# Designing a minibinder for a Janus/Ocnus protein

A histidine sits on a helix in the middle of this site, with glutamates and a lysine on one side and aromatic and aliphatic side chains on the other. The target is a Janus/Ocnus family protein from Nitrospirota, or possibly one domain of it.

Target sequence: MKIYIINIMKTIIVNYAELYYLKISFQSLPDKYSGKFVQLSHNDNEYLVFAPKEFAKYHSNILEHFSKEMNLVGNYDTQNKRYDILEPEWYILGGGKFEIDRIKKELKLYDDSMAYGRFNDKGLKERLQNTEEFYGYTILIE

Starting binder, 66 residues: QSLADFLASGRLSPKAKEAFRNSTLAFFNLVQVRENPDATPEDLERAEREYERAIEAFHQALEDDQ

Here is the predicted structure of the unmutated complex.
């Protein structure tokens, strides 16, 4: 085969759950937990950023903090509780909710973000199963 | 090796891990203040400054690791 596939999407998982439970709430990481996630793209990369419900009331909370840690320029609209990234080639693809069962190795993604719309689930199950974080998980997308 | 790998992994230095924790704690506090109907504008400004300072410290810790 003479042609390589160019611009292969890589999926990067950022999960704030361990930090929240272990270092903020002083609990062990629960066997089952849930919350919100946002889906972003940057060039050839996909980012899925998970936060437990205790950490972020809105999808924009996740986006704002992730953006600040990644040193991205953005703007928080306090009236609409919406965060927008103002950097080239960064796109917010959507968001949703998640449920994780660490014992059964199950990840459920569902619902949407009021501010950002529903996440793009095309090919997402396979990409998640290929990550170190969710290798061996049963992925359910509703 | 993306920055997201540093954020999610145990490969951060102890200083960077602490700075990462501190920025996330400061952000959690900022969200609580924004949602508190009793918070004053001064409360919000203080939470915002503390968050920005914590983010700057995290970025400095990452630079120090390079």

The histidine is the target's His65. The binder faces it with two helices, preceded by an N-terminal loop. Every structure and outcome here comes from a prediction model, not from an experiment. Each mutant is built on the working design, the best so far, and compared with it.

1. What does p.Leu7Ala/p.Leu25Gly/p.Phe27Ile/p.Ile55Tyr do to the starting binder? Its Leu7 grazes the target's Glu69 and Met70, Leu25 rests on Ile24, Phe27 lies against Phe55, Asn61, Glu64 and His65, and Ile55 meets Lys68 and Glu69. By the model, the mutant is much less likely to bind. No reliable pose emerges. Losing a well-connected ring and putting flexible glycine in a helix are both plausible causes.

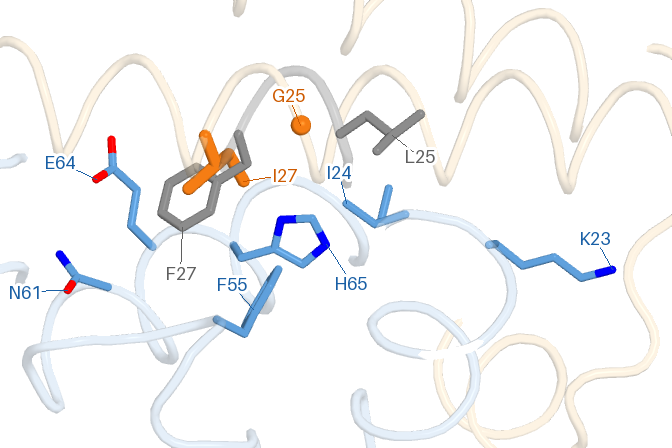
The binder's p.Phe27Ile and p.Leu25Gly, with old side chains gray, new ones orange, and target residues including Ile24, Phe55 and His65 blue. Only one of the repeated predictions is pictured each time, with dashes for its possible hydrogen bonds; the text follows the consensus of the predictions, so the two can differ.

2. How does p.Ala4Val/p.Arg34Phe fare? In the binder's loop, Ala4 touches the target's Tyr47, while on the first helix Arg34 forms a salt bridge with Glu64 and leans on Tyr76. This mutant is less likely to bind, the model says. Val4 meets the target's Met70 instead, and Phe34 finds no lasting partner, so the lost charge pair may be part of the cost.

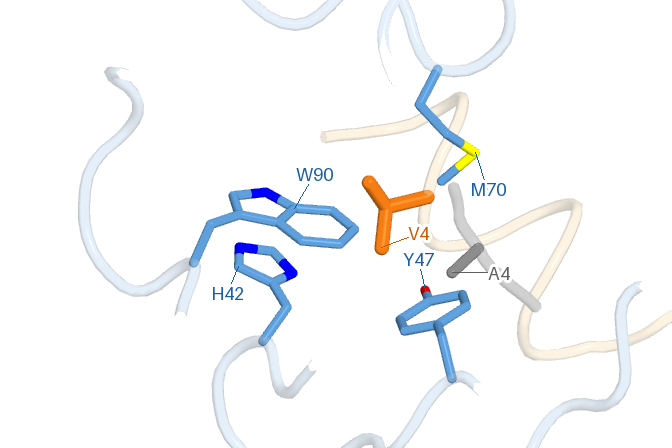
The p.Ala4Val change near the target's Tyr47 and Met70, with the old binder overlaid on the new pose.

3. What comes of p.Ala8Leu/p.Phe20Arg/p.Thr24Lys/p.Ile55Glu? The binder's Ala8 skims the target's Ile13, Phe20 covers Tyr16, Leu19 and Glu69, and Ile55 meets Lys68 and Glu69. Binder Thr24 nestles against the target's Leu19 and Phe55 and hydrogen-bonds to His65 and Glu69. The model rates binding less likely. Arg20 and Lys24 both form salt bridges with the target's Glu69, but binder Glu55 and Phe58 no longer pack against it. The new charge pairs may not repay that lost cover.

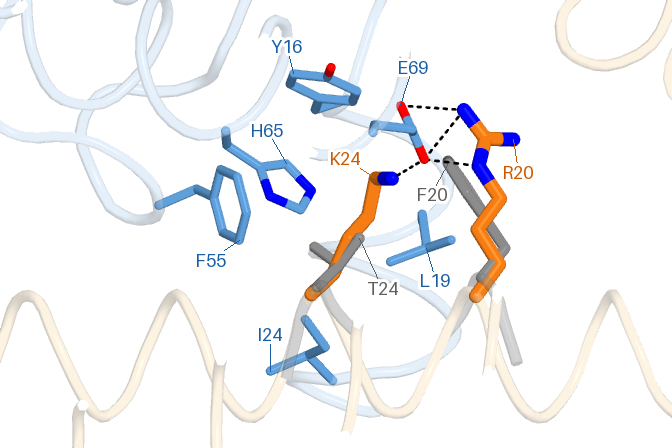
The p.Thr24Lys and p.Phe20Arg changes beside the target's Leu19, His65 and Glu69.

4. What about p.Leu3Val/p.Leu7Gln/p.Tyr51Asn/p.Glu52Gln? The binder's Leu3 touches the target's Met70, which Leu7 only brushes. On the second helix, Tyr51 hydrogen-bonds to the target's His65 and lies against Lys68, the salt-bridge partner of Glu52. The predicted chance of binding falls. Asn51 bonds to the target's Lys68 but no longer reaches His65, and Gln52 loses the bridge. Binder Arg34 also ends up near the like-charged Lys68, so both reach and charge balance may suffer.

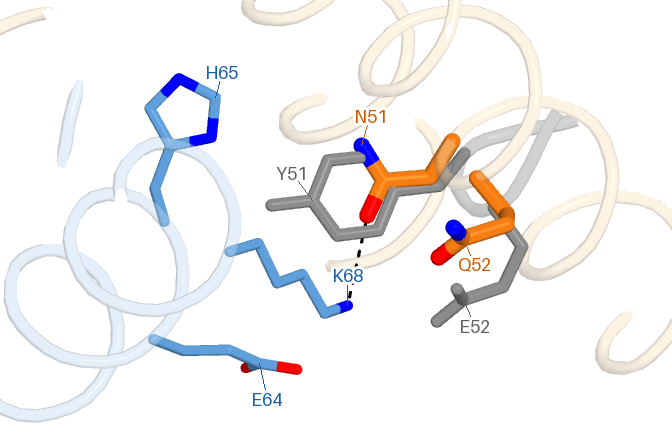
The p.Tyr51Asn and p.Glu52Gln changes facing the target's Glu64, His65 and Lys68.

5. Where does p.Glu35Gln/p.Phe58Lys lead? The binder's Glu35 pairs with the target's Lys57 and Lys81, and Phe58 rests on Glu69. Binding becomes far less likely in the model. Neutral Gln35 only grazes the target's Lys57 and Tyr58, while Lys58 of the binder stays against Glu69 and bonds to its backbone. That bond seems a poor exchange for the salt bridges and an aromatic ring.

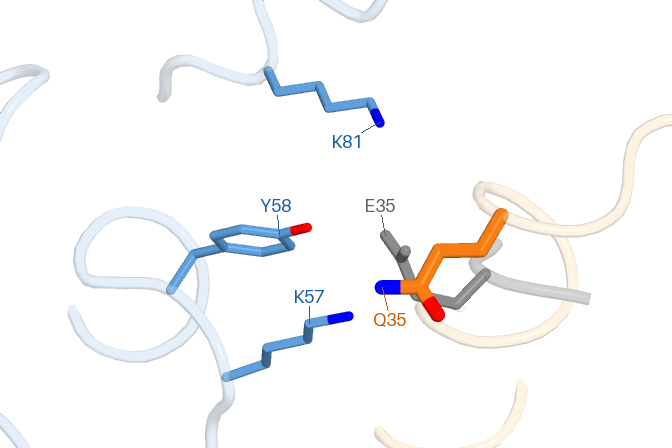
The p.Glu35Gln change near the target's Lys57, Tyr58 and Lys81.

6. Does p.Asn29Arg/p.Val33Ala make a difference? Both positions lie on the binder's first helix, and neither has steady contact with the target. The mutant is about as likely to bind as before, by the model, and is not kept. The new side chains find no partners either, which probably explains the tolerance.

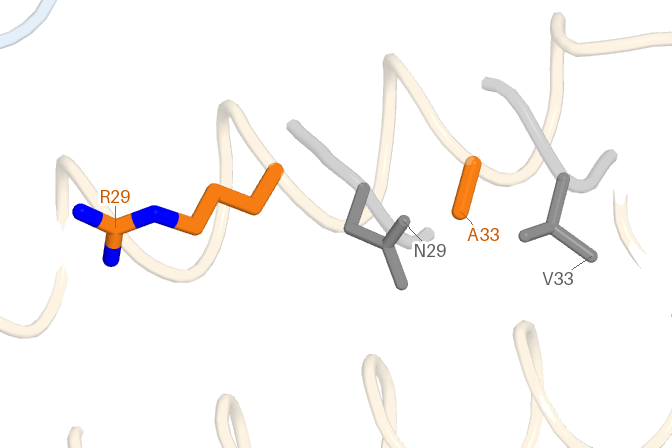
The p.Asn29Arg and p.Val33Ala changes, with no target residue near enough to draw.

7. What happens with p.Ala4Pro/p.Leu25Phe? The binder's Ala4 touches the target's Tyr47, and Leu25 rests on Ile24. By the model, this mutant is more likely to bind, and it becomes the working design. Pro4 settles against the target's Met70 and Trp90, and Phe25 against Leu19 and Lys23. Elsewhere in the loop, Leu3, Phe6 and Leu7 pick up the target's Asn71, Met70 and Val14. Proline may steady the loop while phenylalanine covers more nonpolar surface, but their shares cannot be separated.

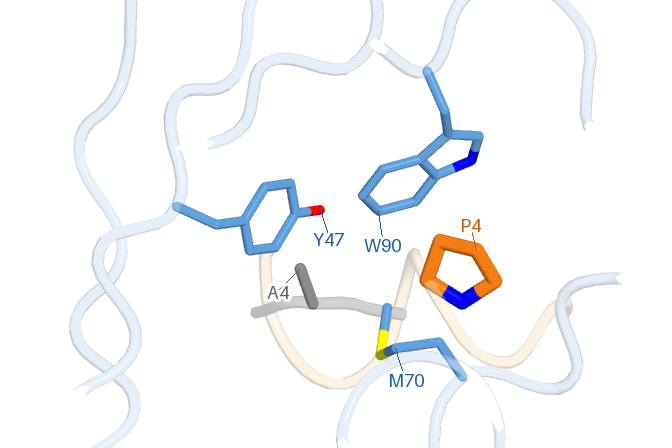
The p.Ala4Pro change among the target's Tyr47, Met70 and Trp90, with the old binder overlaid on the new pose.

8. How does the working design take p.Phe27Val/p.Tyr51Asn? Both binder rings touch the target's His65, with Phe27 also reaching Asn61 and Glu64, and Tyr51 reaching Lys68. The model finds the mutant much less likely to bind and cannot place it with confidence. Together with mutants 1 and 4, this suggests that shorter side chains cannot enclose the histidine as the rings do.

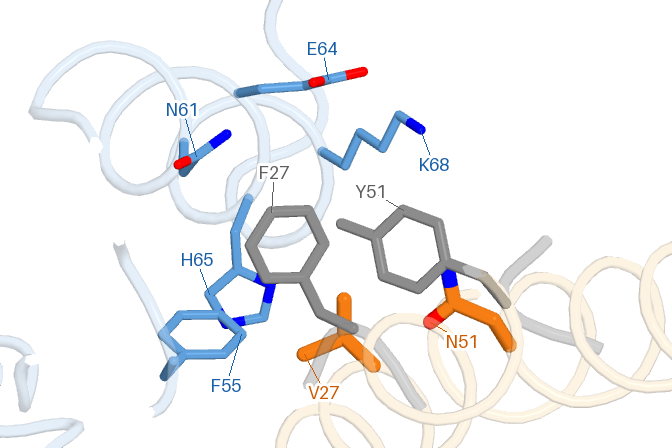
The p.Phe27Val and p.Tyr51Asn changes around the target's Glu64, His65 and Lys68.

9. What follows from p.Ala8Met/p.Val31Gln/p.Glu52Gln/p.Ile55Ser? The binder's Ala8 bonds through its backbone to the target's Lys10, Val31 touches Phe55, and Ile55 meets Lys68 and Glu69. Binder Glu52 now has no steady partner. Predicted binding is far less likely. The pose shifts, with Met8 on the target's Asn15, Gln31 bonded to Asn61 and Glu64, and Gln52 bonded to Lys68. Little Ser55 hardly reaches that lysine, and lost packing there and along the loop may outweigh the added bonds.

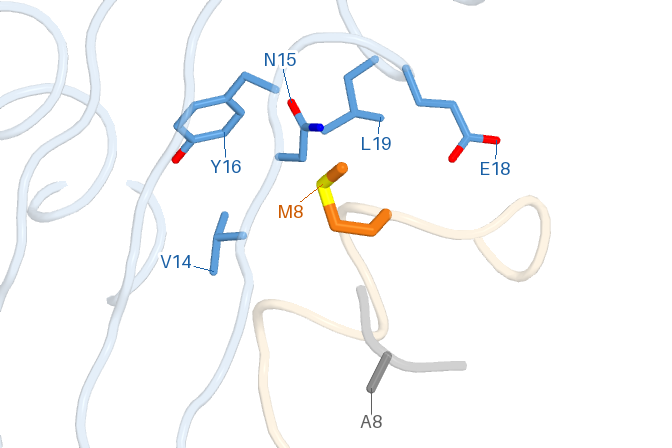
The p.Ala8Met change near the target's Val14, Asn15 and Tyr16, with the old binder overlaid on the new pose.

10. What is the effect of p.Leu3Tyr/p.Thr24Gln? The binder's Leu3 lies on the target's Met70 and Asn71, while Thr24 touches Tyr16 and Leu19 and hydrogen-bonds to His65 and Glu69. The mutant comes out much less likely to bind in the model. Tyr3 keeps only the target's Met70, and Gln24 keeps the bond to His65 but not Glu69. As with lysine in mutant 3, a long side chain may fit this central spot less well than threonine.

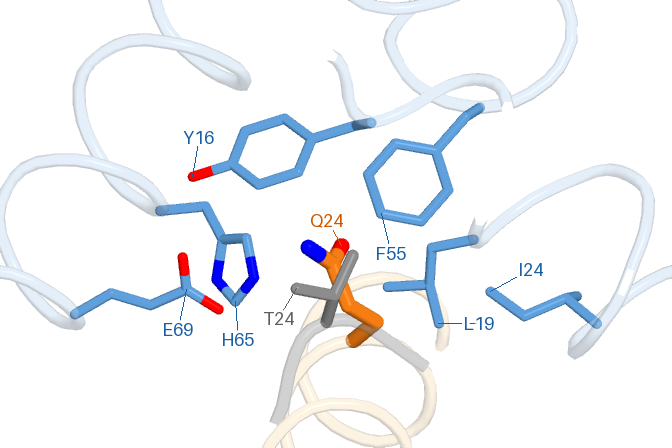
The p.Thr24Gln change among the target's Tyr16, Leu19, His65 and Glu69.

11. How about p.Phe6Lys/p.Glu35Leu/p.Ile55Thr/p.Phe58Gln? The binder's Phe6 touches the target's Met70, Glu35 pairs with Lys57, Ile55 meets Lys68 and Glu69, and Phe58 rests on Glu69. By the model, binding is far less likely. Lys6 loses contact, Leu35 cannot form a salt bridge, and Thr55 only skims the target's Lys68. Gln58 bonds to the backbone of the target's Glu69, as lysine did in mutant 5, but polar groups again seem not to make up for the lost packing and charge.

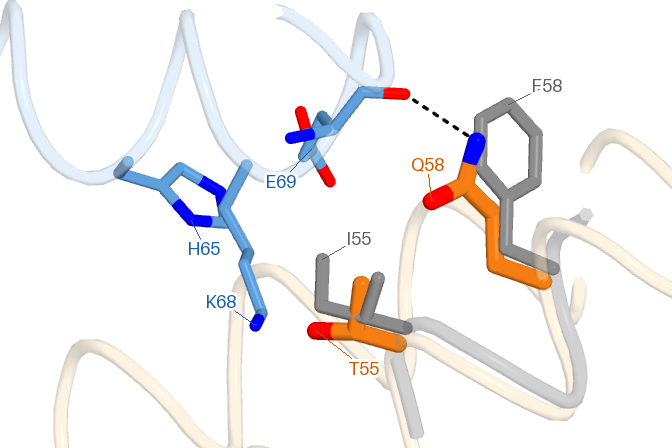
The p.Ile55Thr and p.Phe58Gln changes opposite the target's His65, Lys68 and Glu69.

12. What does p.Leu3Tyr/p.Phe25Glu bring? The binder's Leu3 touches the target's Met70 and Asn71, and Phe25 covers Leu19 and Lys23. The model judges this mutant less likely to bind. Glu25 gains a salt bridge with the target's Lys23 but leaves Leu19, and Tyr3 again misses Asn71. Nonpolar cover may matter more than charge at position 25, though the tyrosine could also be responsible.

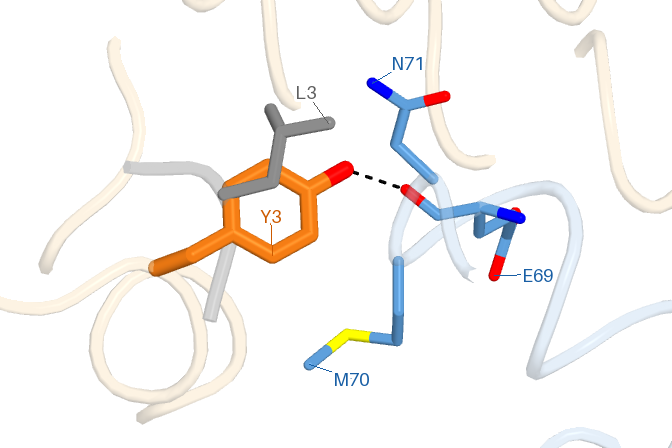
The p.Leu3Tyr change beside the target's Glu69, Met70 and Asn71.

13. What results from p.Phe20Ser/p.Arg21Ala? On the binder's first helix, Phe20 covers the target's Tyr16, Leu19 and Glu69, and Arg21 leans on Leu19. Binding is more likely, by the model, and this becomes the working design. Ser20 hydrogen-bonds to the target's Glu69, and Ala21 still touches Leu19. Binder Asn22 gains a bond to the target's Lys23, and Phe25 reaches Tyr20 and Ile24, although some loop contacts fade. Trimming bulk may let the helix seat better while giving the glutamate a polar partner.

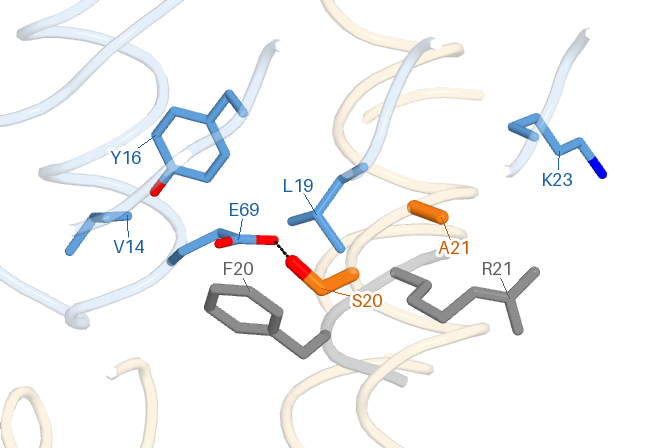
The p.Phe20Ser and p.Arg21Ala changes near the target's Leu19, Lys23 and Glu69.

14. Where does p.Leu7Phe/p.Ala21Arg/p.Gln32Asp/p.Arg34Lys leave things? The binder's Leu7 touches the target's Met70, Ala21 touches Leu19, Gln32 touches Phe55, and Arg34 pairs with Glu64. The mutant is predicted to be less likely to bind. Phe7 adds the target's Val14 and Arg21 keeps Leu19, but Asp32 loses contact and Lys34 scarcely reaches Glu64. Alongside mutant 2, this hints that the bridge needs arginine's reach as well as its charge.

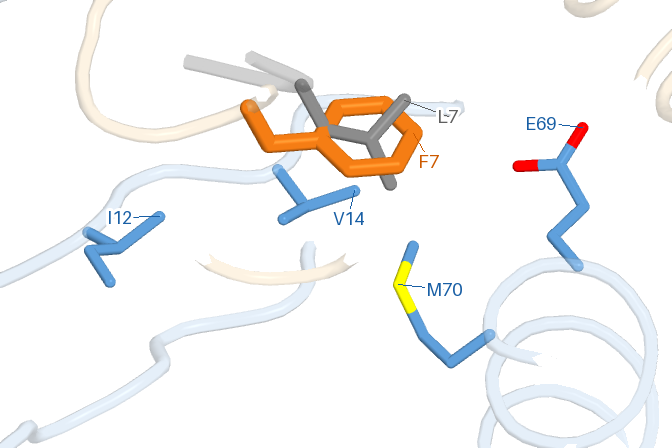
The p.Leu7Phe change near the target's Ile12, Val14 and Met70.

15. How does p.Ser20Gln/p.Val31Gln compare? The binder's Ser20 bonds to the target's Glu69, and Val31 rests on Asn61. The model sees about the same likelihood of binding, so the working design stays. Gln20 preserves the bond and also touches the target's Leu19, while Gln31 just brushes Phe55 and Asn61. Either neutral hydrogen-bond donor appears to serve at position 20.

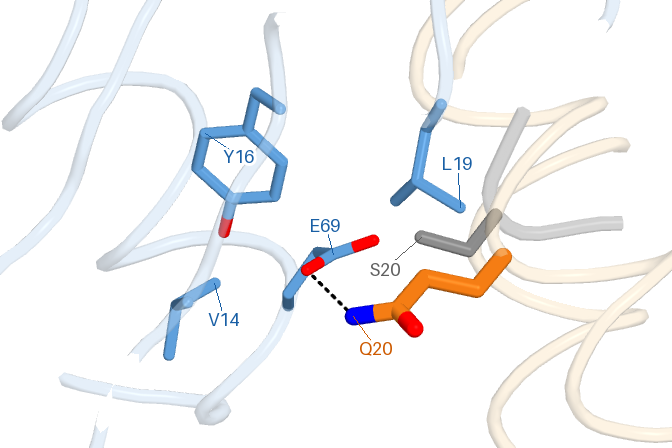
The p.Ser20Gln change beside the target's Tyr16, Leu19 and Glu69.

16. What becomes of p.Pro4Val/p.Ala21Leu/p.Ser23Arg/p.Glu35Lys? The binder's Pro4 sits among the target's Tyr47, Met70 and Trp90, Ala21 touches Leu19, Ser23 bonds to Glu69, and Glu35 now only grazes Lys57 and Tyr58. This mutant is much less likely to bind, according to the model. With no trustworthy pose, contacts cannot explain why. Crowding at positions 21 and 23, a looser loop and repulsion from the target's Lys57 are all possible.

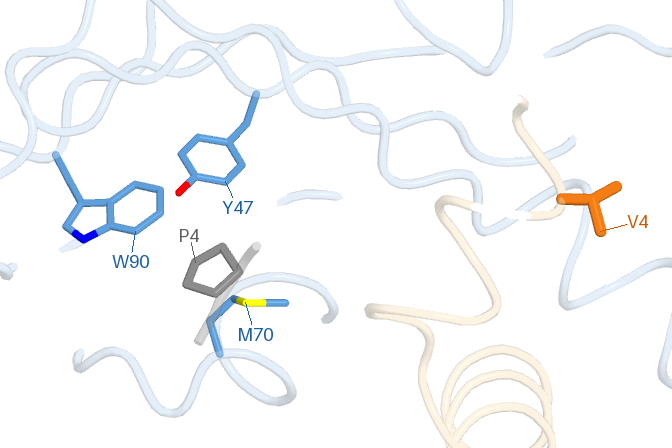
The p.Pro4Val change near the target's Tyr47, Met70 and Trp90, with the mutant overlaid on the earlier design's pose.

17. Does p.Leu3Asn/p.Lys15Glu alter the picture? The binder's Leu3 touches the target's Met70, and Lys15 has no steady partner. The predicted likelihood of binding is essentially unchanged, and the mutant is set aside. Neither new residue holds on to the target, so the leucine's contact seems dispensable in this design.

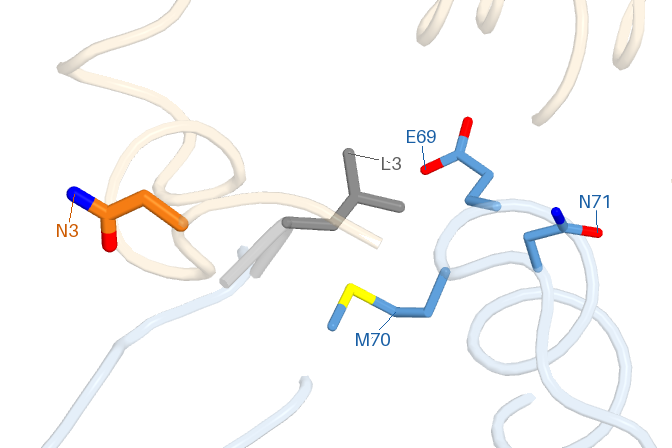
The p.Leu3Asn change near the target's Glu69, Met70 and Asn71.

18. What does p.Leu3Asn/p.Ser9Thr/p.Asn22Asp/p.Val31Gln do? The binder's Leu3 touches the target's Met70, Ser9 bonds through its backbone to Glu133, Asn22 bonds to Lys23, and Val31 rests on Asn61. The mutant is more likely to bind, by the model, and is kept. Thr9 pairs backbone to backbone with the target's strand residue Ile13, bonds to the backbone of Asn15 and touches Leu19. Asp22 forms a salt bridge with the target's Lys23. Asn3 and Gln31 make little or no contact and appeared in the neutral mutants 17 and 15, so Thr9 and Asp22 are the likelier contributors.

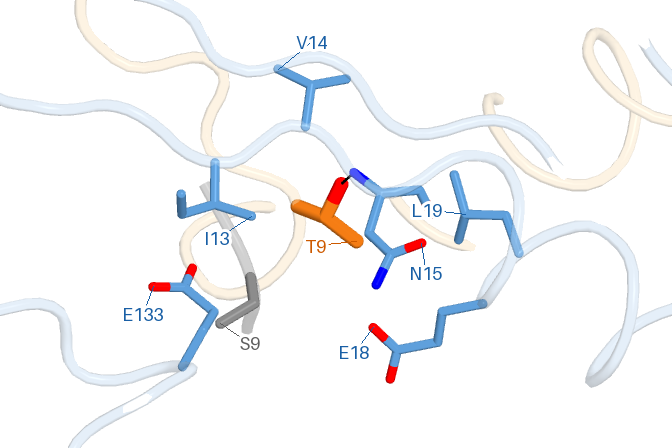
The p.Ser9Thr change near the target's Ile13, Asn15, Leu19 and Glu133.

Mutant 18 is the best design overall, and the model rates it far more likely to bind than the start, with a confidently predicted interface. It carries p.Leu3Asn/p.Ala4Pro/p.Ser9Thr/p.Phe20Ser/p.Arg21Ala/p.Asn22Asp/p.Leu25Phe/p.Val31Gln.

Final binder: QSNPDFLATGRLSPKAKEASADSTFAFFNLQQVRENPDATPEDLERAEREYERAIEAFHQALEDDQ

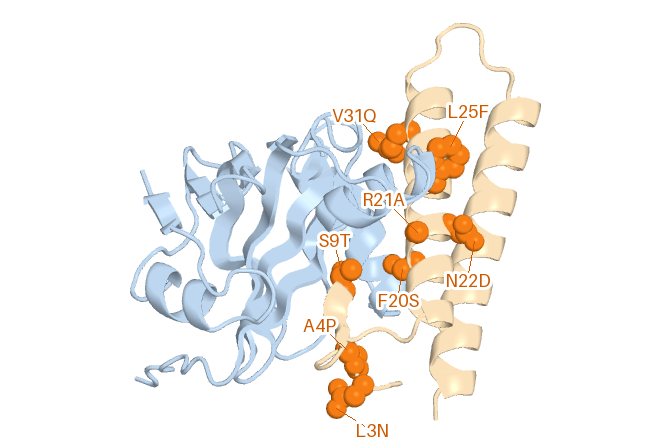
The whole final complex, with the target pale blue, the binder pale orange and side chains that differ from the start as orange spheres.

So what does this target want? The predictions favor enclosing its His65 with a compact hydroxyl-bearing threonine at binder position 24 and aromatic rings at 27 and 51. They favor nonpolar bulk from binder Ile55 and Phe58 along the target's Lys68 and Glu69, with neutral donors at binder positions 20 and 23 bonding to that glutamate. Binder Phe25 and Phe28 cover the neighboring patch of the target's Tyr20, Ile24 and Phe55.

At the edges, the predictions favor binder Asp22 opposite the target's Lys23, Arg34 opposite Glu64, and Thr9 along the strand at Ile13. Proline at binder position 4 and alanine at 21 also belong to favored combinations. They disfavor shrinking the rings around the histidine, lengthening position 24, and trading packing at 25, 55 or 58 for polar groups. Every mutant that replaces binder Glu35 also does worse. Because the changes come in groups, these preferences are inferences, firmest where several mutants agree.